# Edits to a minibinder against a Phyllobacteriaceae cupin

The binder covered a largely aromatic surface of a cupin domain-containing protein from Phyllobacteriaceae, formed mostly by loops and bordered by helix and strand residues. It met this surface with its second and third helices and the loops preceding them.

Target sequence: MRRLSAPRGDAIPNNDRYPALVYPGVLGGANAPADIHALYARNGWGGGWTWEVFPFHHFHPDAFEALAVASGSARLMLGGPQGEEIDVQAGDVIVLPPGYGHRLIEKRDGFAVCGAYPAGQEDYTTLRDSDGYDDDVLAEMRRVPPPERDPIHGLPYAETA

Starting design, 70 residues: MKFNKNWTKKEFKEKLKEFEKLLKEAIKKGKISKDEFPPAKKVADAFEDKDARDDQIESAFDKYEEVKKQ

Modelled complex:
């Protein structure tokens, strides 16, 4: 597991309290969407969906987000333009704190992800780099409670992040 | 139903409602799980971006066509 951080940008705030988490290969071949969503639910993450990562840089000011790669592979940018490009493939999982920028750069082989959110955060907002942010957005981000558990191992999130 | 990238925002919203209705019926019948699809809100967010509109929304609607063929 890796912990990533990125500087606060002009349009993408990222998060100065919580890192992005990258779990390489953590699903161990159990990456069918039904299995991923069952795992999320056991660990208290809901509001599940299966689709793609947007090609525009965006963030959620009001939610933590888990993204598990169900199929294919992709190159993602995490943390805004000053962030980090990563390669992901089926079996990998990413957890993003509120405000952490992400976008799709390139996809292959039927890339799909399963998303989920902590209880109470399933009705999240999407803001994009063209929207920007202000002090009200930053204050909203600080009010978002961390989840009780990480979405994969079910460990206390405070001990994982 | 096949996505048309030249739809107006109004036309897109009407088709997205048809999409939601079809999925809801298939979920009720036990044919699919809602977690296996994008929520309407997320598909609507993609429509606002030109590149997502030309690519990712088509894949969502293609999945609908697969459901209809069952």
């Amino acid at each position: 597991m890796r912990r990533l951080s990125a500087p606060r940008g002009d349009a993408i705030p990222n998060n100065d309290r919580y890192p992005a988490l990258v779990y390489p290969g953590v699903l161990g071949g159990a990456n069918a969407p039904a299995d991923i969503h069952a795992l999320y639910a056991r660990n208290g993450w809901g509001g599940g969906w299966t689709w793609e990562v947007f090609p525009f840089h965006h963030f959620h000011p009001d939610a933590f987000e888990a993204l598990a790669v169900a199929s294919g592979s992709a190159r993602l940018m995490l943390g805004g333009p000053q962030g980090e490009e990563i390669d992901v493939q089926a079996g990998d999982v990413i957890v993003l704190p509120p405000g952490y920028g992400h976008r799709l750069i390139e996809k292959r082989d039927g890339f799909a992800v399963c998303g989920a959110y902590p209880a109470g955060q399933e009705d999240y907002t999407t803001l994009r780099d063209s929207d920007g942010y202000d002090d009200d957005v930053l204050a909203e981000m600080r009010r978002v409670p961390p989840p009780e558990r990480d979405p994969i191992h079910g460990l206390p999130y405070a001990e994982t992040a | 139903m096949k996505f048309n990238k030249n739809w107006t925002k109004k036309e897109f919203k009407e088709k997205l409602k048809e999409f939601e209705k079809l999925l809801k019926e298939a979920i009720k019948k036990g044919k699919i799980s809602k977690d296996e699809f994008p929520p309407a809100k997320k598909v609507a967010d993609a429509f606002e971006d030109k590149d997502a509109r030309d690519d990712q929304i088509e894949s969502a609607f293609d999945k609908y066509e697969e459901v209809k063929k069952q």

All structures and binding outcomes here were computed, with no affinity measurements behind them. Each variant was made from, and compared with, the best design so far, called the working design. Edited positions always belong to the binder.

## K42A/A46E/E48V/I57Y

In helix 2, Lys42 lay against target Trp49, Trp51 and Phe54, and Ala46 against the latter two. Glu48 grazed target Arg128, and Ile57, in helix 3, grazed target Trp51. The variant was a large predicted downgrade to binding. It could not be placed reliably, perhaps because shortening residue 42 and charging residue 46 spoiled the fit against the aromatic rings.

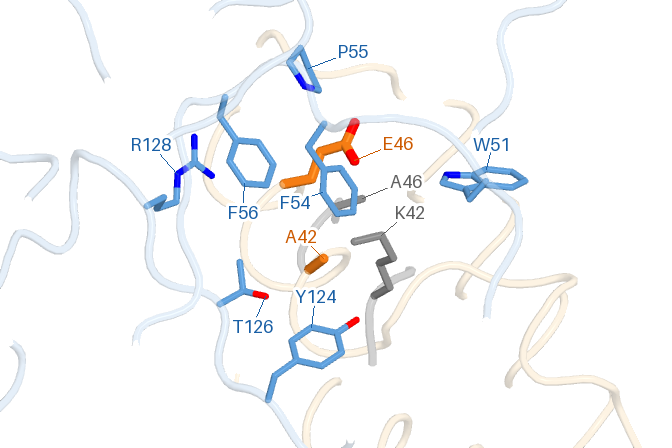
K42A and A46E near target Trp51 and Phe54, with old side chains gray, new ones orange and target residues blue. Throughout, dashed lines are the polar contacts of just the one model drawn; the text follows the consensus of the predictions, so the two can differ.

## P38H

Pro38, in the loop before helix 2, rested on target Trp51. The predicted effect on binding was strongly negative. No dependable binding mode emerged, suggesting that proline's compact ring both fitted the indole and held the loop in shape.

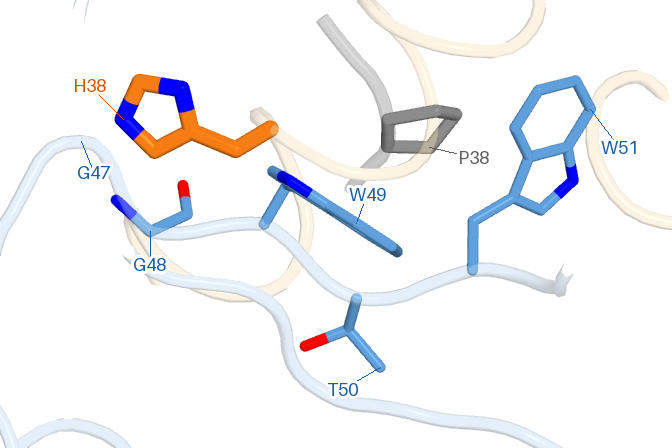
P38H laid onto the earlier pose, near target Trp49, Thr50 and Trp51.

## P38I/Q56G

Pro38 touched target Trp51, while Gln56, in helix 3, lay against target Trp51 and Glu52 and hydrogen-bonded to both and to the Val53 backbone. The variant was probably a much worse binder, by prediction. Its placement was uncertain. Isoleucine lacks proline's rigidity and glycine removes the glutamine amide, so either edit could have been responsible.

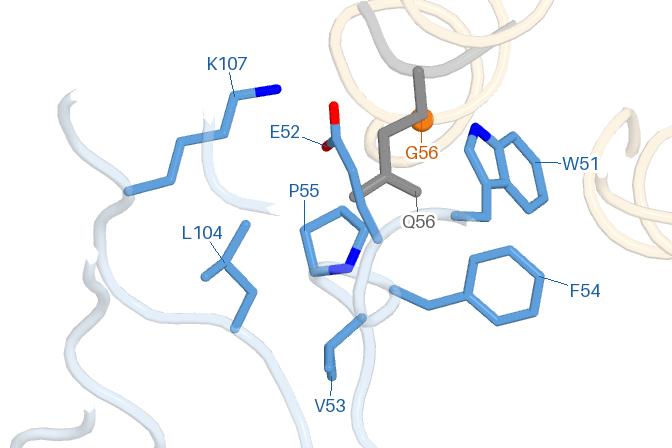
Q56G beside target Trp51, Glu52 and Val53.

## A60G

Ala60, in helix 3, set its methyl group against target Trp51. The edit was predicted to destabilize binding. Gly60 only brushed the ring, and the Asp55 salt bridge to target Lys107 and the Gln56 backbone bond to target Trp51 disappeared. Glycine probably cost both nonpolar contact and helix stability.

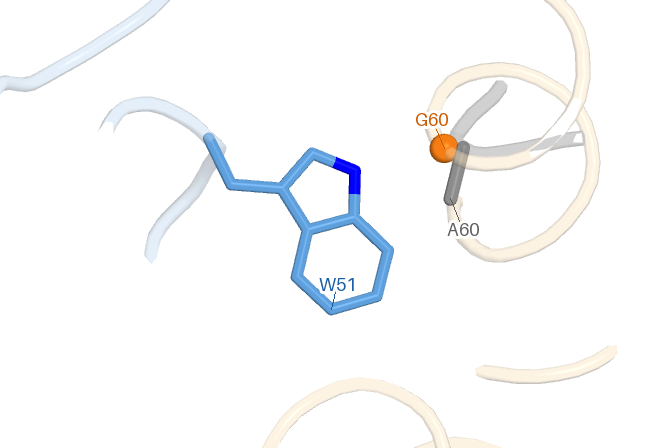
A60G beside target Trp51.

## F37D

The loop residue Phe37 formed a backbone-to-backbone hydrogen bond with target Thr50. Its replacement was a large downgrade to modelled binding. The complex was no longer well defined. Aspartate could make the same backbone bond, so the contacts did not explain this; the ring may have supported the loop.

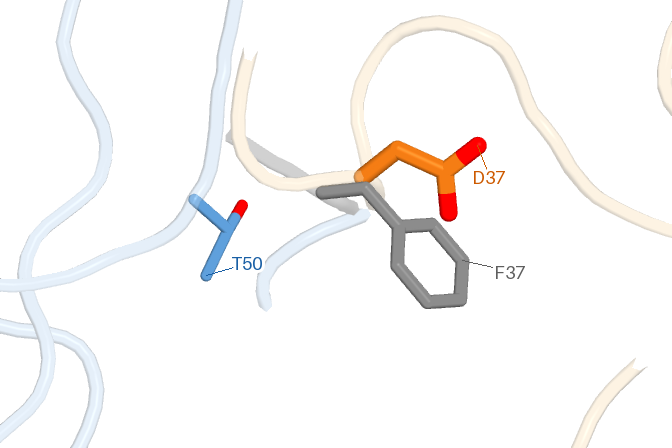
F37D beside target Thr50.

## F37E/D51E/A52L/A60R

Phe37 bonded to the backbone of target Thr50. In helix 3, Asp51 and Ala52 touched target Pro55, and Ala60 touched target Trp51. The computed effect was strongly negative, and no reliable complex was found. An acid at 37 echoed F37D, although bulk at 52 or 60 could also have interfered.

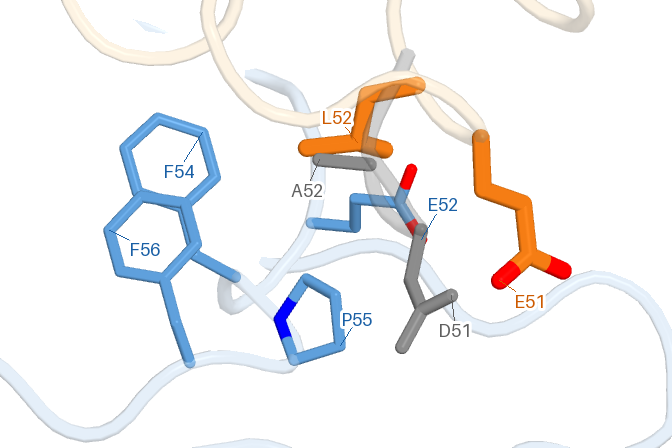
A52L and D51E near target Phe54, Pro55 and Phe56.

## D51E

Asp51 sat against target Pro55, early in helix 3. The model indicated a better binder, and this variant became the working design. Glu51 kept the proline contact. Asp55 lost both its like-charge approach to target Glu52 and its salt bridge to target Lys107, and Gln56 lost its backbone bond to target Trp51. The same changes had accompanied A60G, so they did not explain the gain; glutamate's greater helix propensity might.

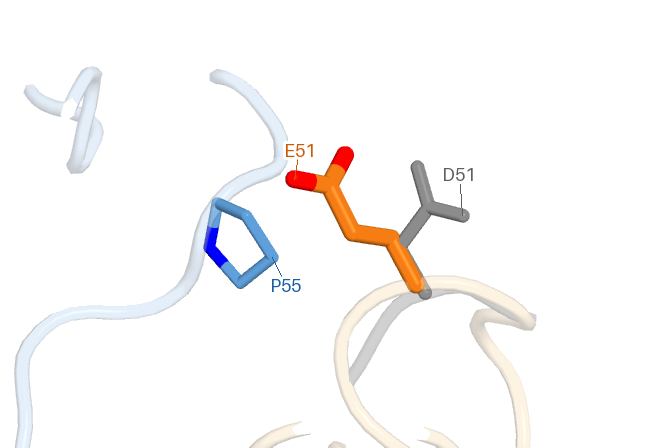
D51E beside target Pro55.

## K41N/A52F

Lys41, in helix 2, hydrogen-bonded to the backbone of target Tyr124, and Ala52 touched target Pro55. The pair was predicted to be strongly destabilizing for binding. Phe52 reached target Trp51, Phe54 and Pro55, and Asp45 gained target Thr126, but Asn41 scarcely met target Tyr124. The bonds from Phe37 to target Thr50 and from Gln56 to target Val53 were lost, as was Glu51's proline contact. The larger ring may have pried its neighbors away.

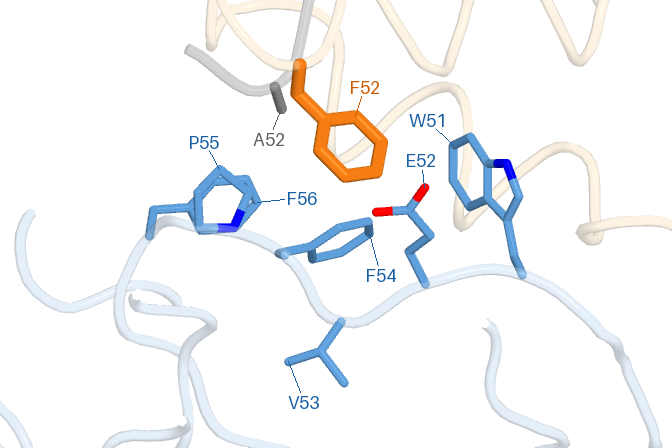
A52F near target Trp51, Phe54 and Pro55.

## D35Y/K41G/Q56M/K63A

The loop residue Asp35 touched target His37 and Gly48, and its backbone bonded to target His37 and Thr50. Lys41 bonded to target Tyr124, Gln56 to target Glu52 and Val53, and Lys63 grazed target Thr50. Together the edits were a large predicted downgrade. The binder had no settled position, plausibly because glycine and methionine could not replace the side-chain hydrogen bonds at 41 and 56.

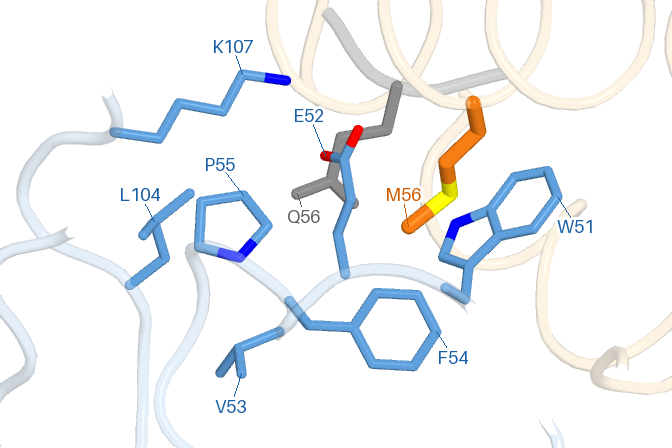
Q56M beside target Trp51, Glu52 and Val53.

## D35N/E48Q/D49L/S59Y

Asp35 lay against target His37 and Gly48, Glu48 grazed target Arg128, and the loop residue Asp49 touched target Phe56. Ser59, in helix 3, hydrogen-bonded to target Trp51 and Glu52. The effect on predicted binding was strongly negative. The binder shifted, no edited residue held a lasting contact, and Lys42 and Asp45 lost contacts too. Tyrosine may have been too large for the serine site, though it was not tested alone.

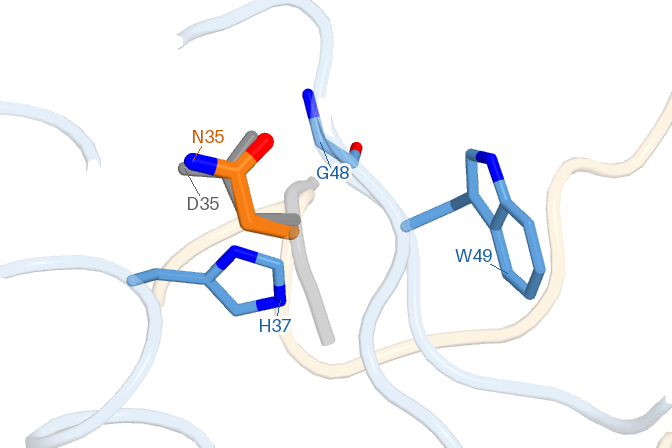
D35N near target His37, Gly48 and Trp49.

## E48I

Glu48 made only glancing contact with target Arg128. The edit was probably neutral in the model and was not retained. Ile48 had no persistent partner. Glu36 gained target Pro33 and Ala34, and Glu51 gained target Phe56, perhaps offsetting aromatic contacts lost by Lys42 and Asp45.

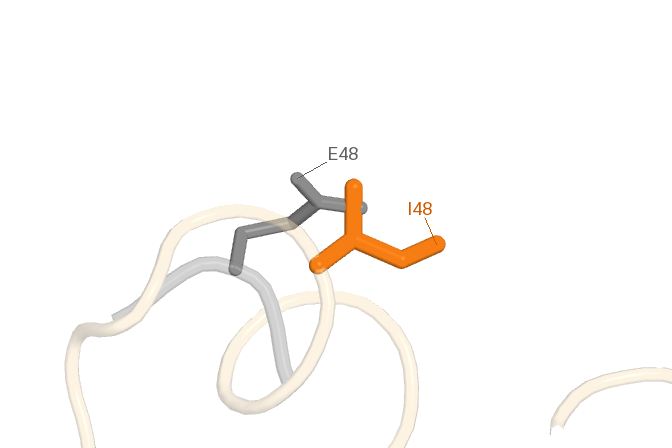
E48I, with the old binder laid onto the new pose and no target residue close enough to draw.

## E36K

The loop residue Glu36 lightly touched target Pro33, Ala34 and Thr50. The charge reversal was computed to destabilize binding. Lys36 made no lasting contact, and Asp35 moved from target His37 and Gly48 to Pro33. Lys41 and Asp45 gained contacts with target Tyr124 and Thr126, respectively, but these apparently did not compensate for the disturbed loop.

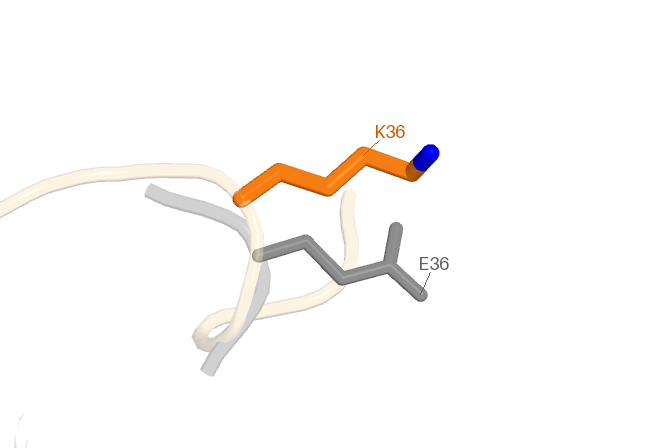
E36K, with the old binder laid onto the new pose and no target residue within drawing range.

## K42Q/D45E

Lys42 lay across target Trp49, Trp51 and Phe54, while Asp45, also in helix 2, touched target Phe54 and bonded through its backbone to target Arg128. The pair was a predicted upgrade and was carried forward. Gln42 kept the aromatic contacts and added a hydrogen bond to target Tyr124; Glu45 kept only target Phe54. Pro39 also gained target Trp51, and Glu36 target Ala34. A neutral amide may suit this aromatic patch better than a charged amine.

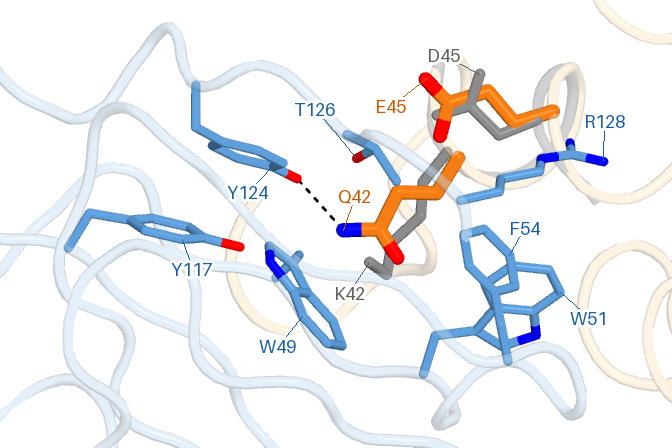
K42Q and D45E near target Trp49, Trp51, Phe54 and Tyr124.

## E36Q

Glu36 now rested against target Ala34. The predicted effect was neutral, leaving the working design unchanged. Gln36 only skimmed target Pro33, Ala34 and Thr50, suggesting that the negative charge was dispensable here.

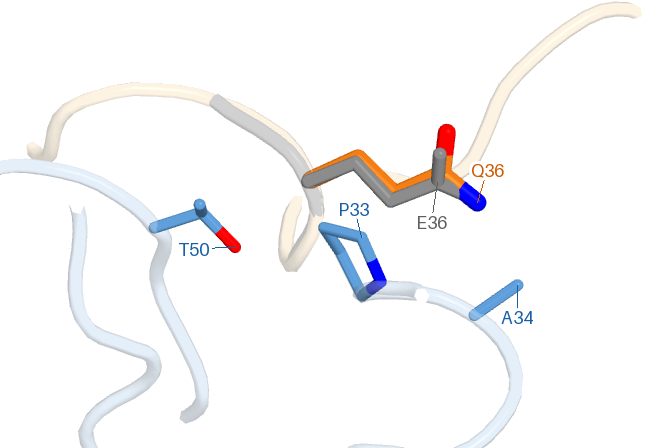
E36Q near target Pro33, Ala34 and Thr50.

## Q42A/A46K/A52L/Q56F

Gln42 and Ala46 faced target Trp51 and Phe54, Ala52 touched target Pro55, and Gln56 bonded to target Glu52 and Val53. The prediction was of a much worse binder. No convincing arrangement was found, probably reflecting some combination of lost amide hydrogen bonds and crowding at the alanine sites.

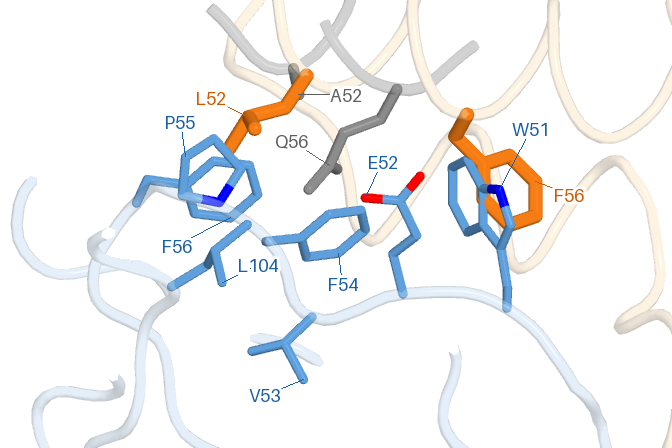
Q56F and A52L laid onto the earlier pose, near target Trp51, Glu52 and Pro55.

## E36Q/F37Y/A40L/E45D

Glu36 touched target Ala34, Phe37 bonded to target Thr50, and Glu45 lay against target Phe54. Ala40, in helix 2, had no regular target partner. The set was predicted to stabilize binding and became the working design. Gln36 met target Pro33, Tyr37 and Asp45 kept their predecessors' contacts, and Leu40 stayed clear of the target. Ala46 lost target Trp51, and Asp55 lost a backbone bond to target Lys107. The contacts offered no clear explanation; Tyr37 or Leu40 may have steadied the binder itself.

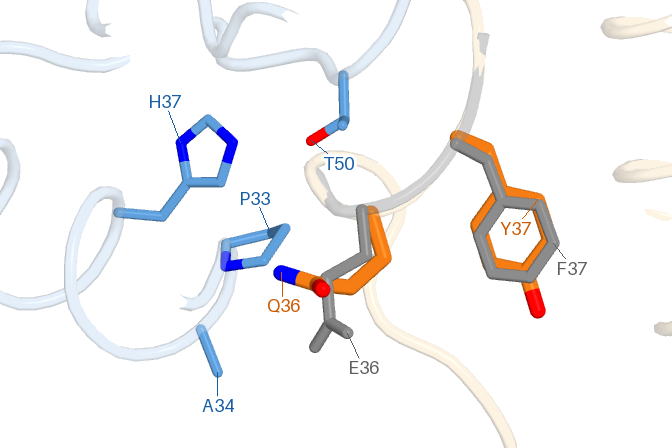
E36Q and F37Y near target Pro33, Ala34, His37 and Thr50.

## P39W/K41S

The loop residue Pro39 rested on target Trp49 and Trp51, and Lys41 lay against target Tyr124, bonding to its backbone. The pair was a large downgrade to expected binding. The binder could not be located with confidence. Tryptophan may have crowded the target's rings, while serine was probably too short to replace lysine.

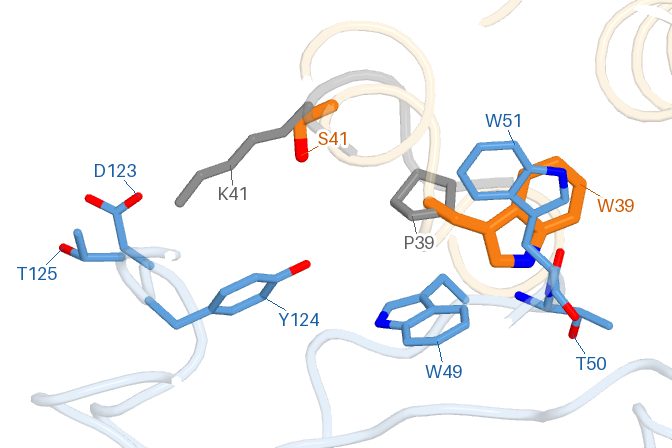
P39W and K41S laid onto the earlier pose, near target Trp49, Trp51 and Tyr124.

## D35N/V43I/E51V/I57V

Asp35 engaged target His37, Gly48 and Thr50, and Glu51 touched target Pro55. Val43, in helix 2, lay against target Trp51, which Ile57 grazed. The computed effect was negative, and the variant was dropped. Positions 35, 43 and 57 kept their contacts, but Val51 moved to target Phe56 and Arg128, and Gln36 lost target Pro33. Valine's low helix propensity may have contributed, though no edit was isolated.

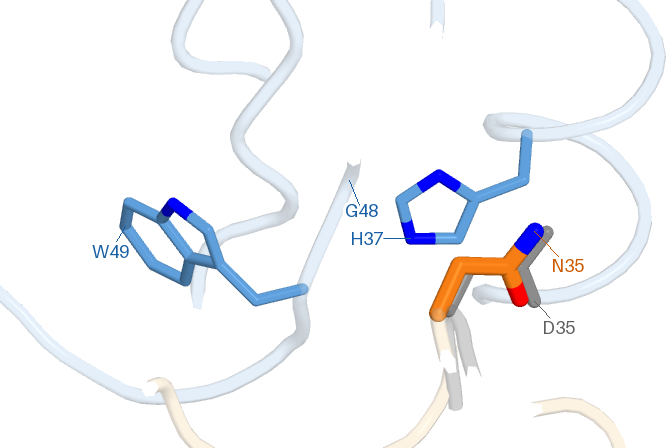
D35N beside target His37, Gly48 and Trp49.

## Final design

The best design carried E36Q/F37Y/A40L/K42Q/D51E, with position 45 back at aspartate. It was predicted to bind far better than the starting design, through a confidently modelled interface.

Final sequence: MKFNKNWTKKEFKEKLKEFEKLLKEAIKKGKISKDQYPPLKQVADAFEDKEARDDQIESAFDKYEEVKKQ

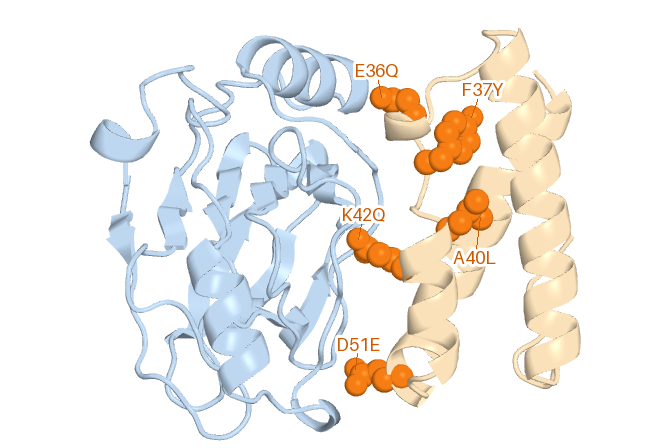
The final complex, with the target pale blue, the binder pale orange and side chains that differ from the start as orange spheres.

## What the predictions favor

The predictions favored a close fit around target Trp51, made by the compact nonpolar binder residues Pro38, Pro39, Val43 and Ala60, with Ala52 and Glu51 against target Pro55. Hydrogen bonds framed this core. Binder Gln42 and Lys41 reached target Tyr124, Gln56 and Ser59 engaged target Trp51 to Val53, and the backbones of residues 35 and 37 paired with target Thr50. Binder position 37 fared best with an aromatic ring, whereas 36 tolerated glutamine and 48 isoleucine.

The single edits to avoid were histidine at 38, aspartate at 37, glycine at 60 and lysine at 36. Enlarging binder Pro39, Ala46, Ala52 or Ser59, shortening Lys41, or replacing Gln56 always accompanied large predicted losses, but only in combination with other edits, so those warnings are less certain.